Researcher: A tryptophan sits in a loop at the binding site of our target, a DUF285 domain-containing protein from Mycoplasmopsis agalactiae.

The target sequence is: MGINREKLTSYWGYAVEPKYNESKTELKVIGWFINKIFDIQIEQIPQSVNKVPALPEYIDSLKNAFKDNLSDNIIGIENWDTKNVTDMSGVFWGAKNFNGNISKWDTSNVETMSSMF

The starting nanobody is: QVQLVESGGGSVQAGGSLRLSCAASGSTSSIGYYGWFRQAPGKEREGVAALDTSDGSAYYANSVKGRFTVSLDNAKNTVYLQMNSLKPEDTALYYCAAEEKTDNDRLSISNFDYWGQGTQVTVSA

This is the structural model for those sequences.
């Protein structure tokens, strides 16, 4: 899908539905929606997912993305390009087993990390 | 219940300003968000601005950021939209809307429980 951020945020209610494998252990298409502060926010990923595709560059907010996730590692997460992300609040809140490597995540534009873990 | 009545619409030349008002009445203490929406002919209704009643924080669509200001006068239960530097593409029917307090982050027309009748804004070149 071609990306025109101004067009995406001007269409109220625009969203992309997430897609999964049958067992909901692999996220195939990242879902997102326009939130109340007019940012592009990731749809929360089901607790059972342990494999993700690349992060689209237009995602502004990872708020609650992996809240309550059950996995100790999520395949693909280590290479997410987070340079445009401004909100990481609650990303792993309640993700009790998570021990994956996010050391490469660029947090330079992040404005909030409240309850990230 | 909550009722919303918009006023202040009209015609203006490009570069001009208008201030829309939305008088809220009824059980307004239950409102968590006020929003301004607009709908141009042949287009879907779109969000313009939102105001969080808990702390007065204001949020704007990219197309109006820097030009429009939303505010709330709690004493009058009136929400305002100050529109400056108006452009022809701002021409639309403008709606005030209100959402009951909730934890939902999604900007969706279905989340707003109460709507006004709309007020027309026309911007000529």
């Amino acid at each position: 899908m071609g990306i025109n951020r101004e067009k995406l945020t001007s269409y109220w209610g625009y969203a992309v539905e997430p897609k999964y494998n049958e067992s909901k252990t692999e996220l195939k298409v990242i879902g997102w929606f326009i939130n109340k502060i007019f940012d592009i926010q990731i749809e929360q990923i089901p607790q059972s997912v342990n494999k993700v595709p690349a992060l689209p560059e237009y995602i502004d907010s990872l708020k609650n993305a992996f809240k309550d996730n059950l996995s100790d590692n999520i395949i693909g997460i280590e290479n997410w390009d987070t340079k445009n992300v401004t909100d990481m609040s609650g990303v792993f809140w309640g993700a009790k087993n998570f021990n994956g490597n996010i050391s490469k995540w660029d947090t330079s534009n992040v404005e909030t990390m409240s309850s990230m873990f | 219940q909550v009722q919303l009545v918009e006023s202040g619409g009209g015609s203006v030349q490009a570069g001009g300003s208008l201030r829309l008002s939305c008088a809220a009445s009824g059980s307004t203490s239950s409102i968590g968000y006020y929003g301004w929406f607009r709908q141009a002919p042949g287009k879907e209704r779109e969000g313009v601005a939102a105001l969080d009643t808990s702390d007065g924080s204001a949020y704007y669509a990219n197309s109006v950021k820097g030009r429009f200001t939303v505010s709330l006068d709690n004493a009058k239960n009136t929400v305002y939209l100050q529109m400056n530097s108006l452009k022809p593409e701002d021409t639309a029917l403008y709606y005030c809307a209100a959402e009951e307090k909730t934890d939902n982050d999604r900007l969706s027309i279905s989340n707003f429980d109460y709507w006004g009748q709309g007020t027309q804004v026309t911007v000529s070149a």

How do they meet?

Modeller: All structures and binding outcomes here come from computation, not measurement. Numbering runs sequentially along each chain, with no antibody scheme. The tryptophan is target Trp12, contacted by binder Phe37, Leu107 and Phe112. The binder's CDR3 loop runs along target residues Phe33 to Lys36, and binder Tyr33 and Glu99 also meet that lysine. Each round modifies the parent sequence, the best design so far.

Researcher: What does Arg106Lys/Ile109Val do in CDR3?

Modeller: Predicted affinity is higher, and this becomes the parent sequence. Lys106 lies against target Phe33 and forms a salt bridge with target Glu43, just as arginine does. Valine gives up Ile109's faint contact with target Trp12. These contacts don't explain the gain.

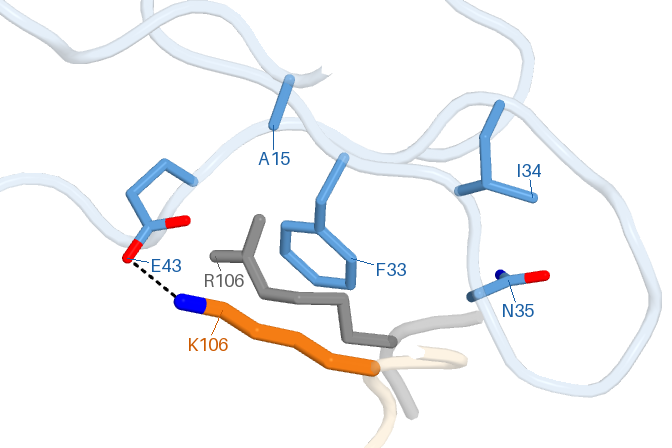
Arg106Lys near target Phe33 and Glu43, with the old side chain gray, the new one orange and target residues blue. In every panel, a dashed line is a polar contact in that particular model; the text counts only contacts that most of the models share.

Researcher: And Tyr33Leu/Lys106Arg?

Modeller: It has lower predicted affinity, and no reliable binding arrangement emerges. In the parent sequence, CDR1's Tyr33 rests against target Lys36, while Lys106 pairs with target Glu43. Losing the aromatic ring may matter, but I can't separate the two substitutions.

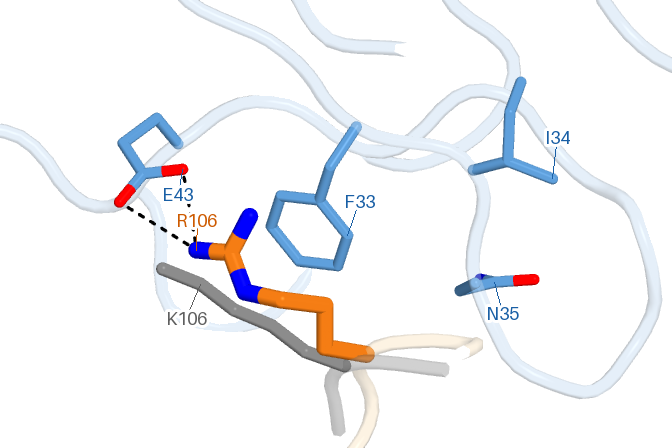
Lys106Arg beside target Phe33 and Glu43.

Researcher: What about Ser108Asp in CDR3?

Modeller: Predicted affinity is lower, so serine stays. Ser108 has no consistent contact with the target, and the aspartate variant can't be placed with confidence, so the contacts offer no explanation.

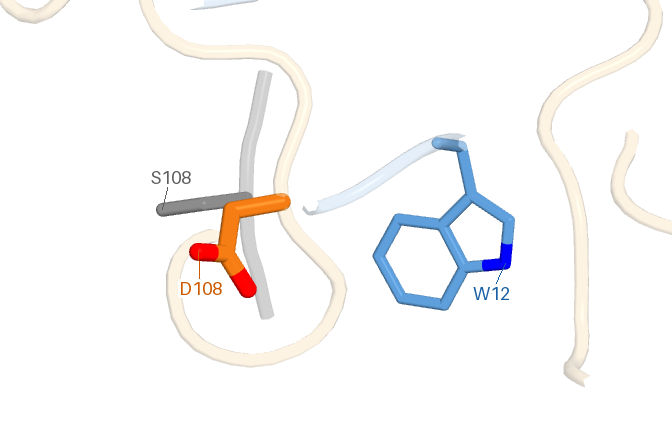
Ser108Asp with target Trp12.

Researcher: How does Ala50His fare in CDR2?

Modeller: Predicted affinity is much higher, giving a new parent sequence. Alanine only grazes target Lys36 and Phe38. Histidine lies against target Tyr11 and Phe38, and hydrogen-bonds with Tyr11 and the Lys36 backbone. Its polar ring plausibly fills spare room while satisfying nearby polar groups. Elsewhere, the backbones of binder Asn62 and Lys106 gain hydrogen bonds to target Thr9 and Lys36 respectively, while binder Ala61 leaves target Phe38.

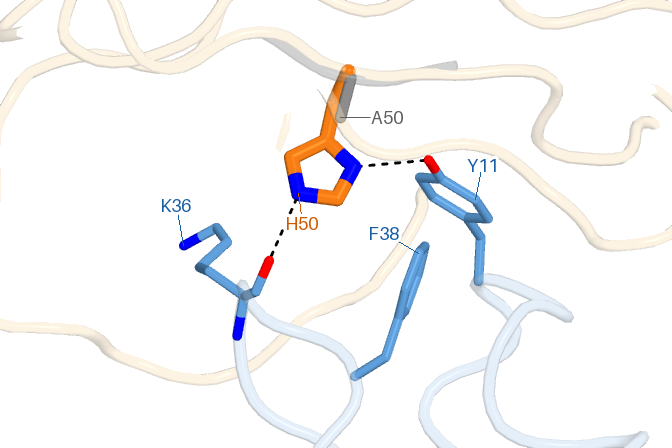
Ala50His near target Tyr11, Lys36 and Phe38, with the old binder laid onto the new pose.

Researcher: What happens with Asp105Tyr/Leu107Phe in CDR3?

Modeller: The result is much lower predicted affinity, with no dependable pose, and neither substitution is kept. Asp105 normally forms a salt bridge with target Lys63 and a hydrogen bond with target Gln41. Leu107 nestles among target Tyr11, Ile34, Asn35, Lys36 and Phe38. Lost charge, added bulk or both could be responsible.

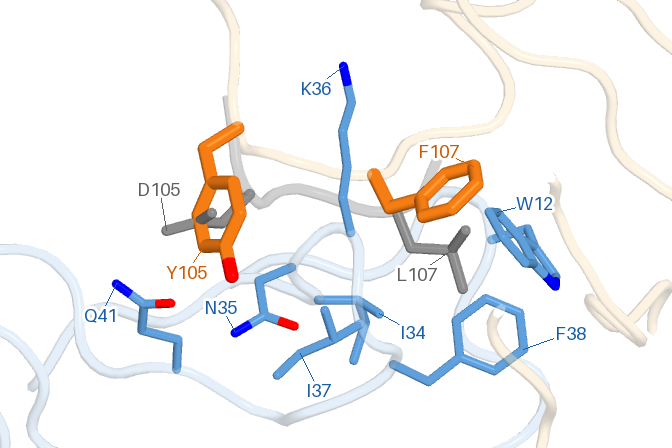
Asp105Tyr/Leu107Phe among target Trp12, Ile34, Lys36, Phe38 and Gln41.

Researcher: And Lys106Arg alone?

Modeller: Predicted affinity is lower, so lysine remains. Arginine keeps the contact with target Phe33 and the salt bridge to target Glu43, but the hydrogen bond from this residue's backbone to target Lys36 disappears. Both side chains are positive, so the slimmer lysine may simply let the loop sit better.

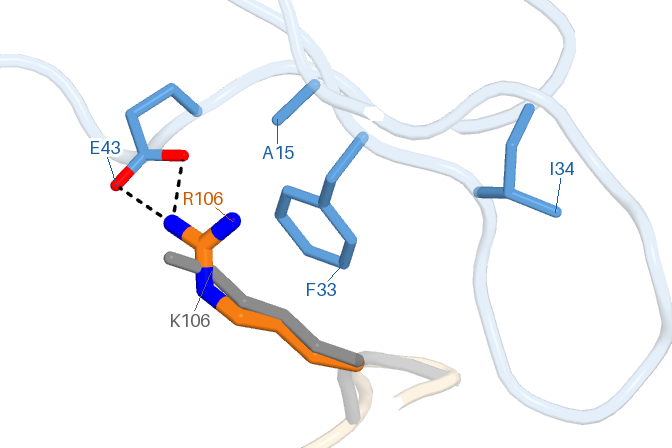
Lys106Arg next to target Phe33, Ile34 and Glu43.

Researcher: What comes of Tyr59Pro/Lys106Asp?

Modeller: Predicted affinity is far lower, and the parent sequence stands. Proline in CDR2 still touches target Ile37 and Phe38, as tyrosine does, but Asp106 loses hold of the target. A negative charge facing target Glu43 is a likely problem, though proline could also strain the backbone. The binder shifts: its Ala61 regains target Phe38, but its Asn62 and Asn104 lose backbone hydrogen bonds and its Asp105 leaves target Phe33.

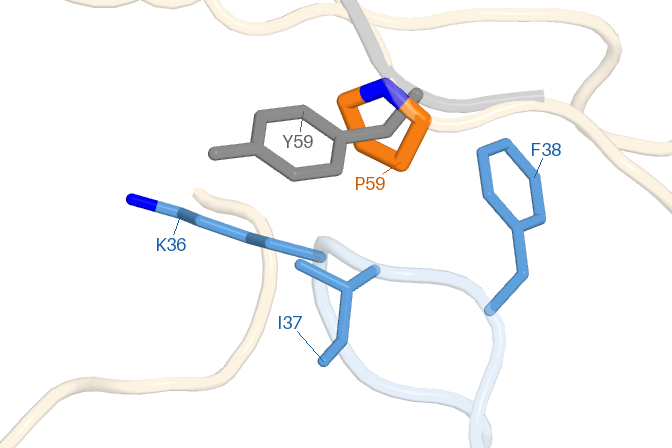
Tyr59Pro near target Ile37 and Phe38, with the old binder laid onto the new pose.

Researcher: How about Tyr33Gln/His50Ala?

Modeller: This pair gives much lower predicted affinity and is dropped. The binder's position is uncertain. Tyr33's ring against target Lys36 is removed, along with the histidine that engages target Tyr11, Lys36 and Phe38. Undoing Ala50His probably contributes, while glutamine's share is unknown.

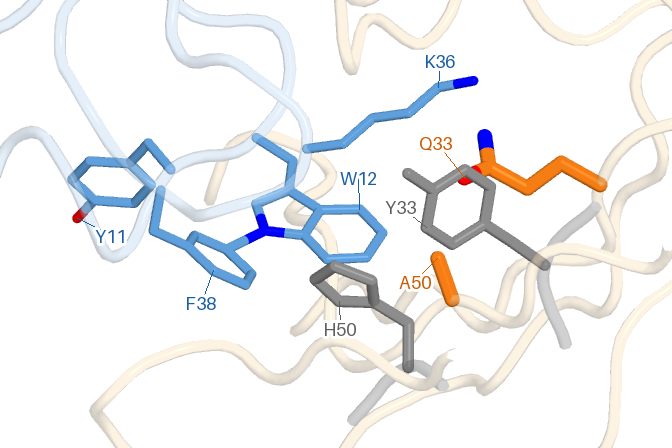
Tyr33Gln/His50Ala around target Tyr11, Trp12, Lys36 and Phe38.

Researcher: And His50Tyr/Asp105Phe?

Modeller: Predicted affinity is far lower here too, so the parent sequence is unchanged. There is no trustworthy pose to inspect. Phenylalanine cannot reproduce Asp105's polar bonds to target Gln41 and Lys63, and tyrosine may be too long for histidine's place beside target Tyr11 and Phe38.

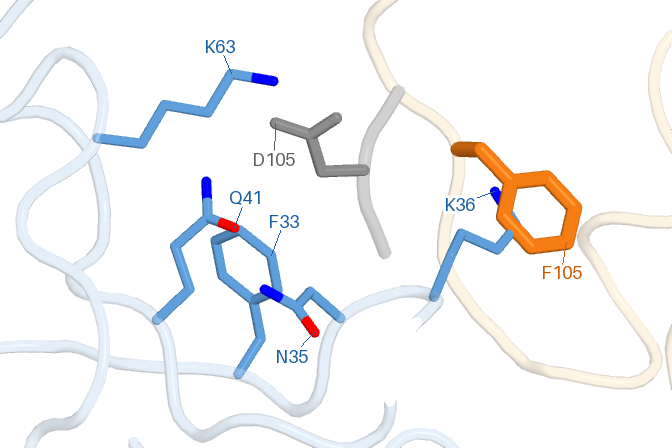
Asp105Phe near target Phe33, Gln41 and Lys63, with the variant laid onto the earlier design's pose.

Researcher: What does His50Tyr do by itself?

Modeller: It leaves predicted affinity much lower, and histidine stays. Tyrosine rests against target Trp12 but loses histidine's contact with target Phe38 and its hydrogen bonds to target Tyr11 and the Lys36 backbone. Binder Lys106 also loses its backbone bond to Lys36. An aromatic ring seems insufficient without histidine's size and well-placed nitrogens.

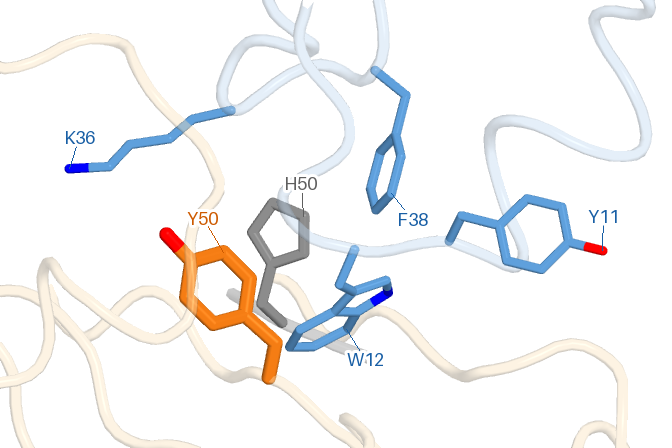
His50Tyr among target Tyr11, Trp12, Lys36 and Phe38.

Researcher: What about Asp105Ser?

Modeller: Predicted affinity is much lower, so aspartate is retained. Serine preserves the backbone pairing with target Lys36 and a hydrogen bond to target Gln41. It loses the salt bridge to target Lys63 and the close fit against Phe33, Gln41 and Lys63 there. That suggests the carboxylate's charge and reach matter beyond hydrogen bonding.

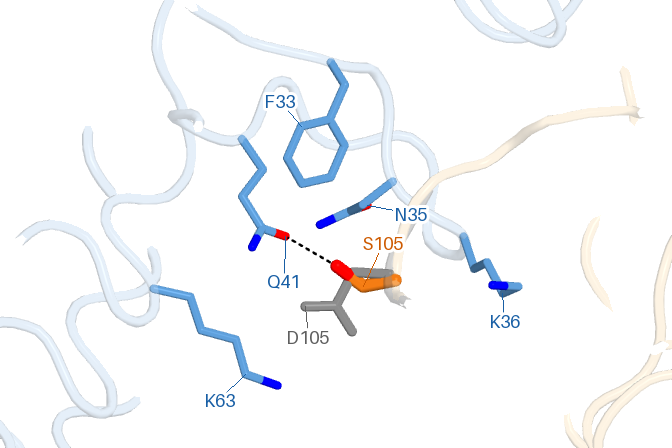
Asp105Ser near target Phe33, Lys36, Gln41 and Lys63.

Researcher: How does Tyr33Met/Leu107Glu turn out?

Modeller: With far lower predicted affinity, it is set aside. Methionine still contacts target Lys36, but the binder adopts a different pose. Glu107 only brushes target Phe33, Lys36 and Lys63, abandoning leucine's niche and its backbone pairing with target Ile34. A charge probably suits that largely nonpolar niche poorly, although methionine may contribute.

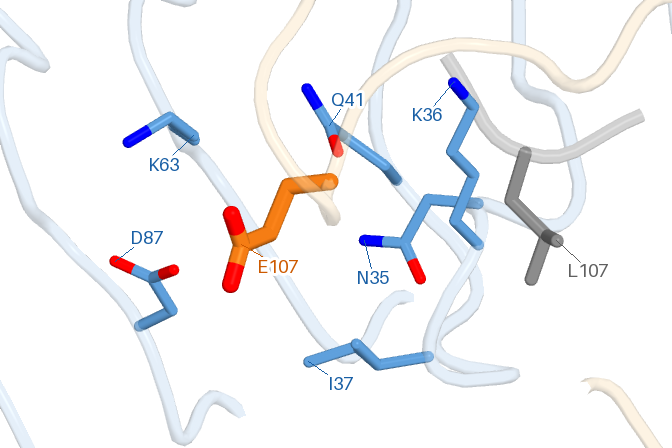
Leu107Glu near target Lys36, Gln41 and Lys63, with the old binder laid onto the new pose.

Researcher: And Ser108Asp/Val109Ile?

Modeller: Predicted affinity is higher, making this the parent sequence. Asp108 settles against target Gly13, which serine only skims. Ile109 keeps valine's contact with target Trp12 but loses its backbone pairing with target Tyr11. Binder Phe112 gains contact with Trp12 and binder Asn62 with target Thr9, while binder Asn104 loses its bond to target Lys36. His50 now lies against Trp12 instead of Tyr11.

A snugger fit around the tryptophan may explain the gain. Ser108Asp alone lowers predicted affinity in the earlier background, so its effect may depend on His50 or Ile109, or isoleucine may supply the benefit.

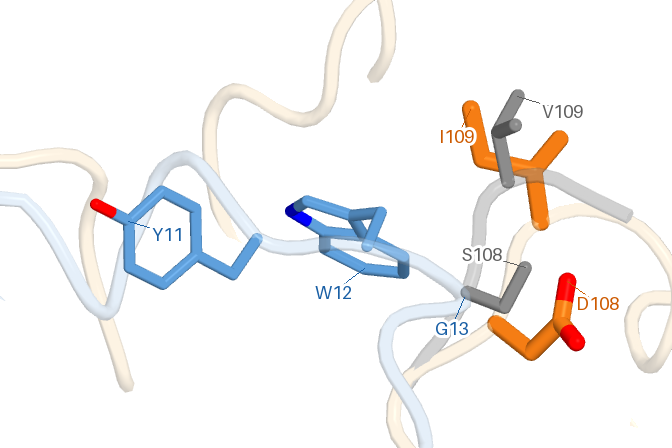
Ser108Asp/Val109Ile beside target Tyr11, Trp12 and Gly13.

Researcher: What does His50Ala/Asp108Gln do?

Modeller: Predicted affinity is much lower, without a credible pose, and the pair is discarded. Alanine cannot replace histidine's contacts with target Trp12 and Phe38 or its bond to the target Lys36 backbone. Glutamine also changes the residue against target Gly13, so the loss can't be assigned to alanine alone.

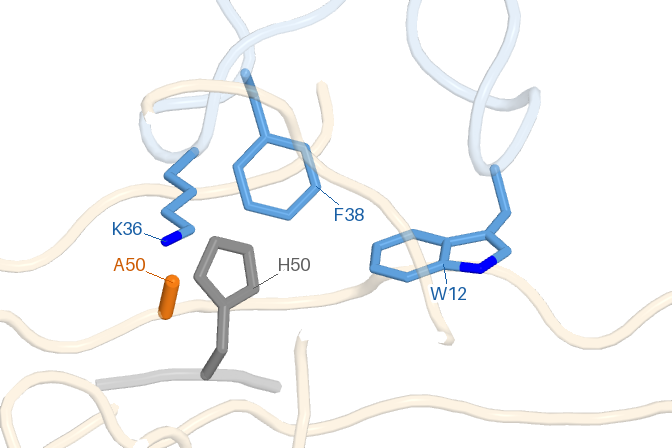
His50Ala near target Trp12, Lys36 and Phe38.

Researcher: And Leu107Met/Asp108Ser?

Modeller: That gives far lower predicted affinity, so the parent sequence holds. Methionine keeps the backbone pairing with target Ile34 and touches target Lys36 and Phe38, but loses leucine's side-chain contacts with target Trp12, Ile34 and Asn35 and its backbone bond to target Gly13. Ser108 hardly reaches that loop. Binder Asn104 regains its bond to target Lys36, but His50 leaves Trp12 and Asn62 loses hydrogen bonds to target Glu6 and Thr9. Together, the substitutions appear to loosen the hold on the tryptophan loop.

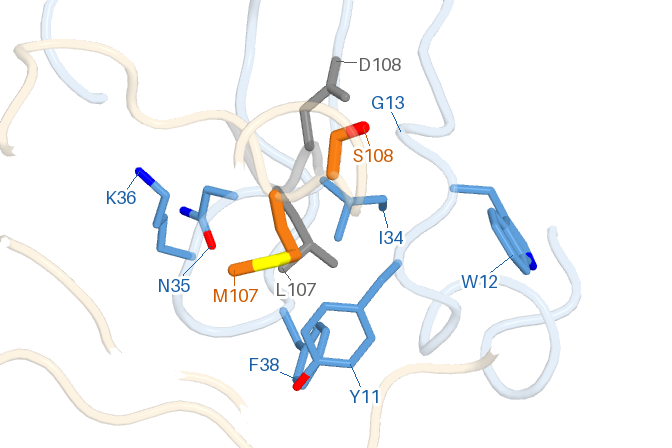
Leu107Met/Asp108Ser among target Trp12, Gly13, Ile34 and Phe38.

Researcher: What about Leu107Ile?

Modeller: Predicted affinity is much lower, and leucine stays. Isoleucine keeps leucine's contacts and even adds target Lys36. Binder Asn104 gains a bond to Lys36, and binder Lys106 touches target Gly13. However, Lys106 loses its salt bridge to target Glu43, and binder Ile109 leaves target Trp12. Branching closer to the backbone may displace these neighbours.

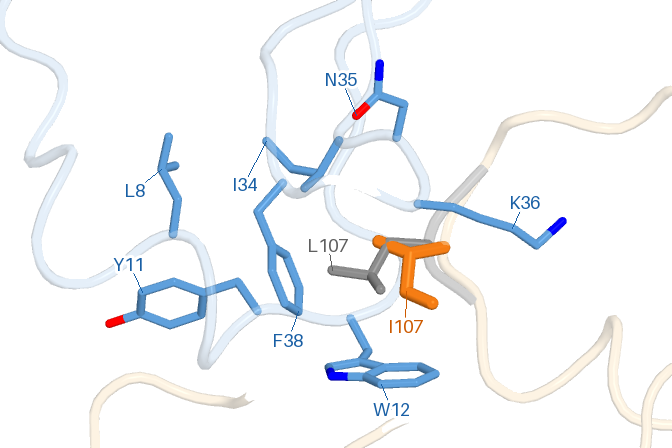
Leu107Ile among target Trp12, Ile34, Asn35, Lys36 and Phe38.

Researcher: Which design is best overall?

Modeller: The one carrying Ala50His/Arg106Lys/Ser108Asp, with position 109 back at isoleucine. Its predicted affinity is much higher than the starting design's, and its interface is modelled confidently.

Its sequence is: QVQLVESGGGSVQAGGSLRLSCAASGSTSSIGYYGWFRQAPGKEREGVAHLDTSDGSAYYANSVKGRFTVSLDNAKNTVYLQMNSLKPEDTALYYCAAEEKTDNDKLDISNFDYWGQGTQVTVSA

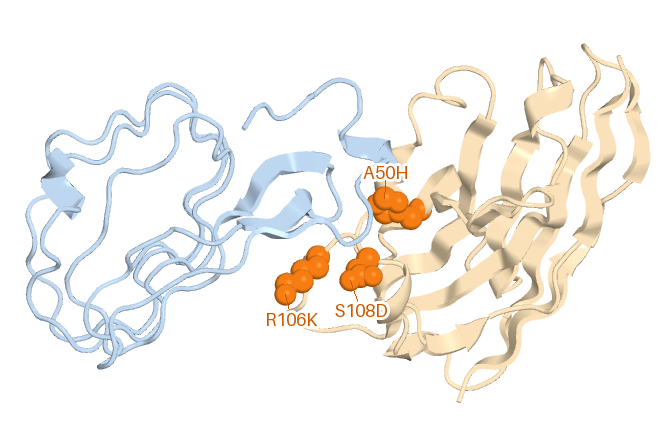
The final complex, with the target pale blue, the binder pale orange and side chains that differ from the start as orange spheres.

Researcher: What does this target want from a binder?

Modeller: The predictions favor a compact, hydrogen-bonding histidine at binder position 50, between target Trp12, Phe38 and the Lys36 backbone. In CDR3 they favor complementary charges, with Asp105 facing target Lys63 and Lys106 facing target Glu43. Beside them, Leu107 fills the niche between target Trp12, Ile34 and Phe38, while the loop's backbone pairs with the target's.

Asp108 and Ile109 are favored together against target Gly13 and Trp12. Binder Tyr33 and Tyr59 are reasonable to keep, though neither is changed alone. Binder Phe37 and Phe112 also flank target Trp12, Glu99 pairs with target Lys36, and Asn62 bonds to target Glu6 and Thr9, but these positions are untested.

The predictions disfavor alanine or tyrosine at 50, losing the acid at 105, and probably an acid at 106 or 107. Even arginine at 106 or isoleucine at 107 lowers predicted affinity, so shape appears to matter here alongside charge and hydrophobicity.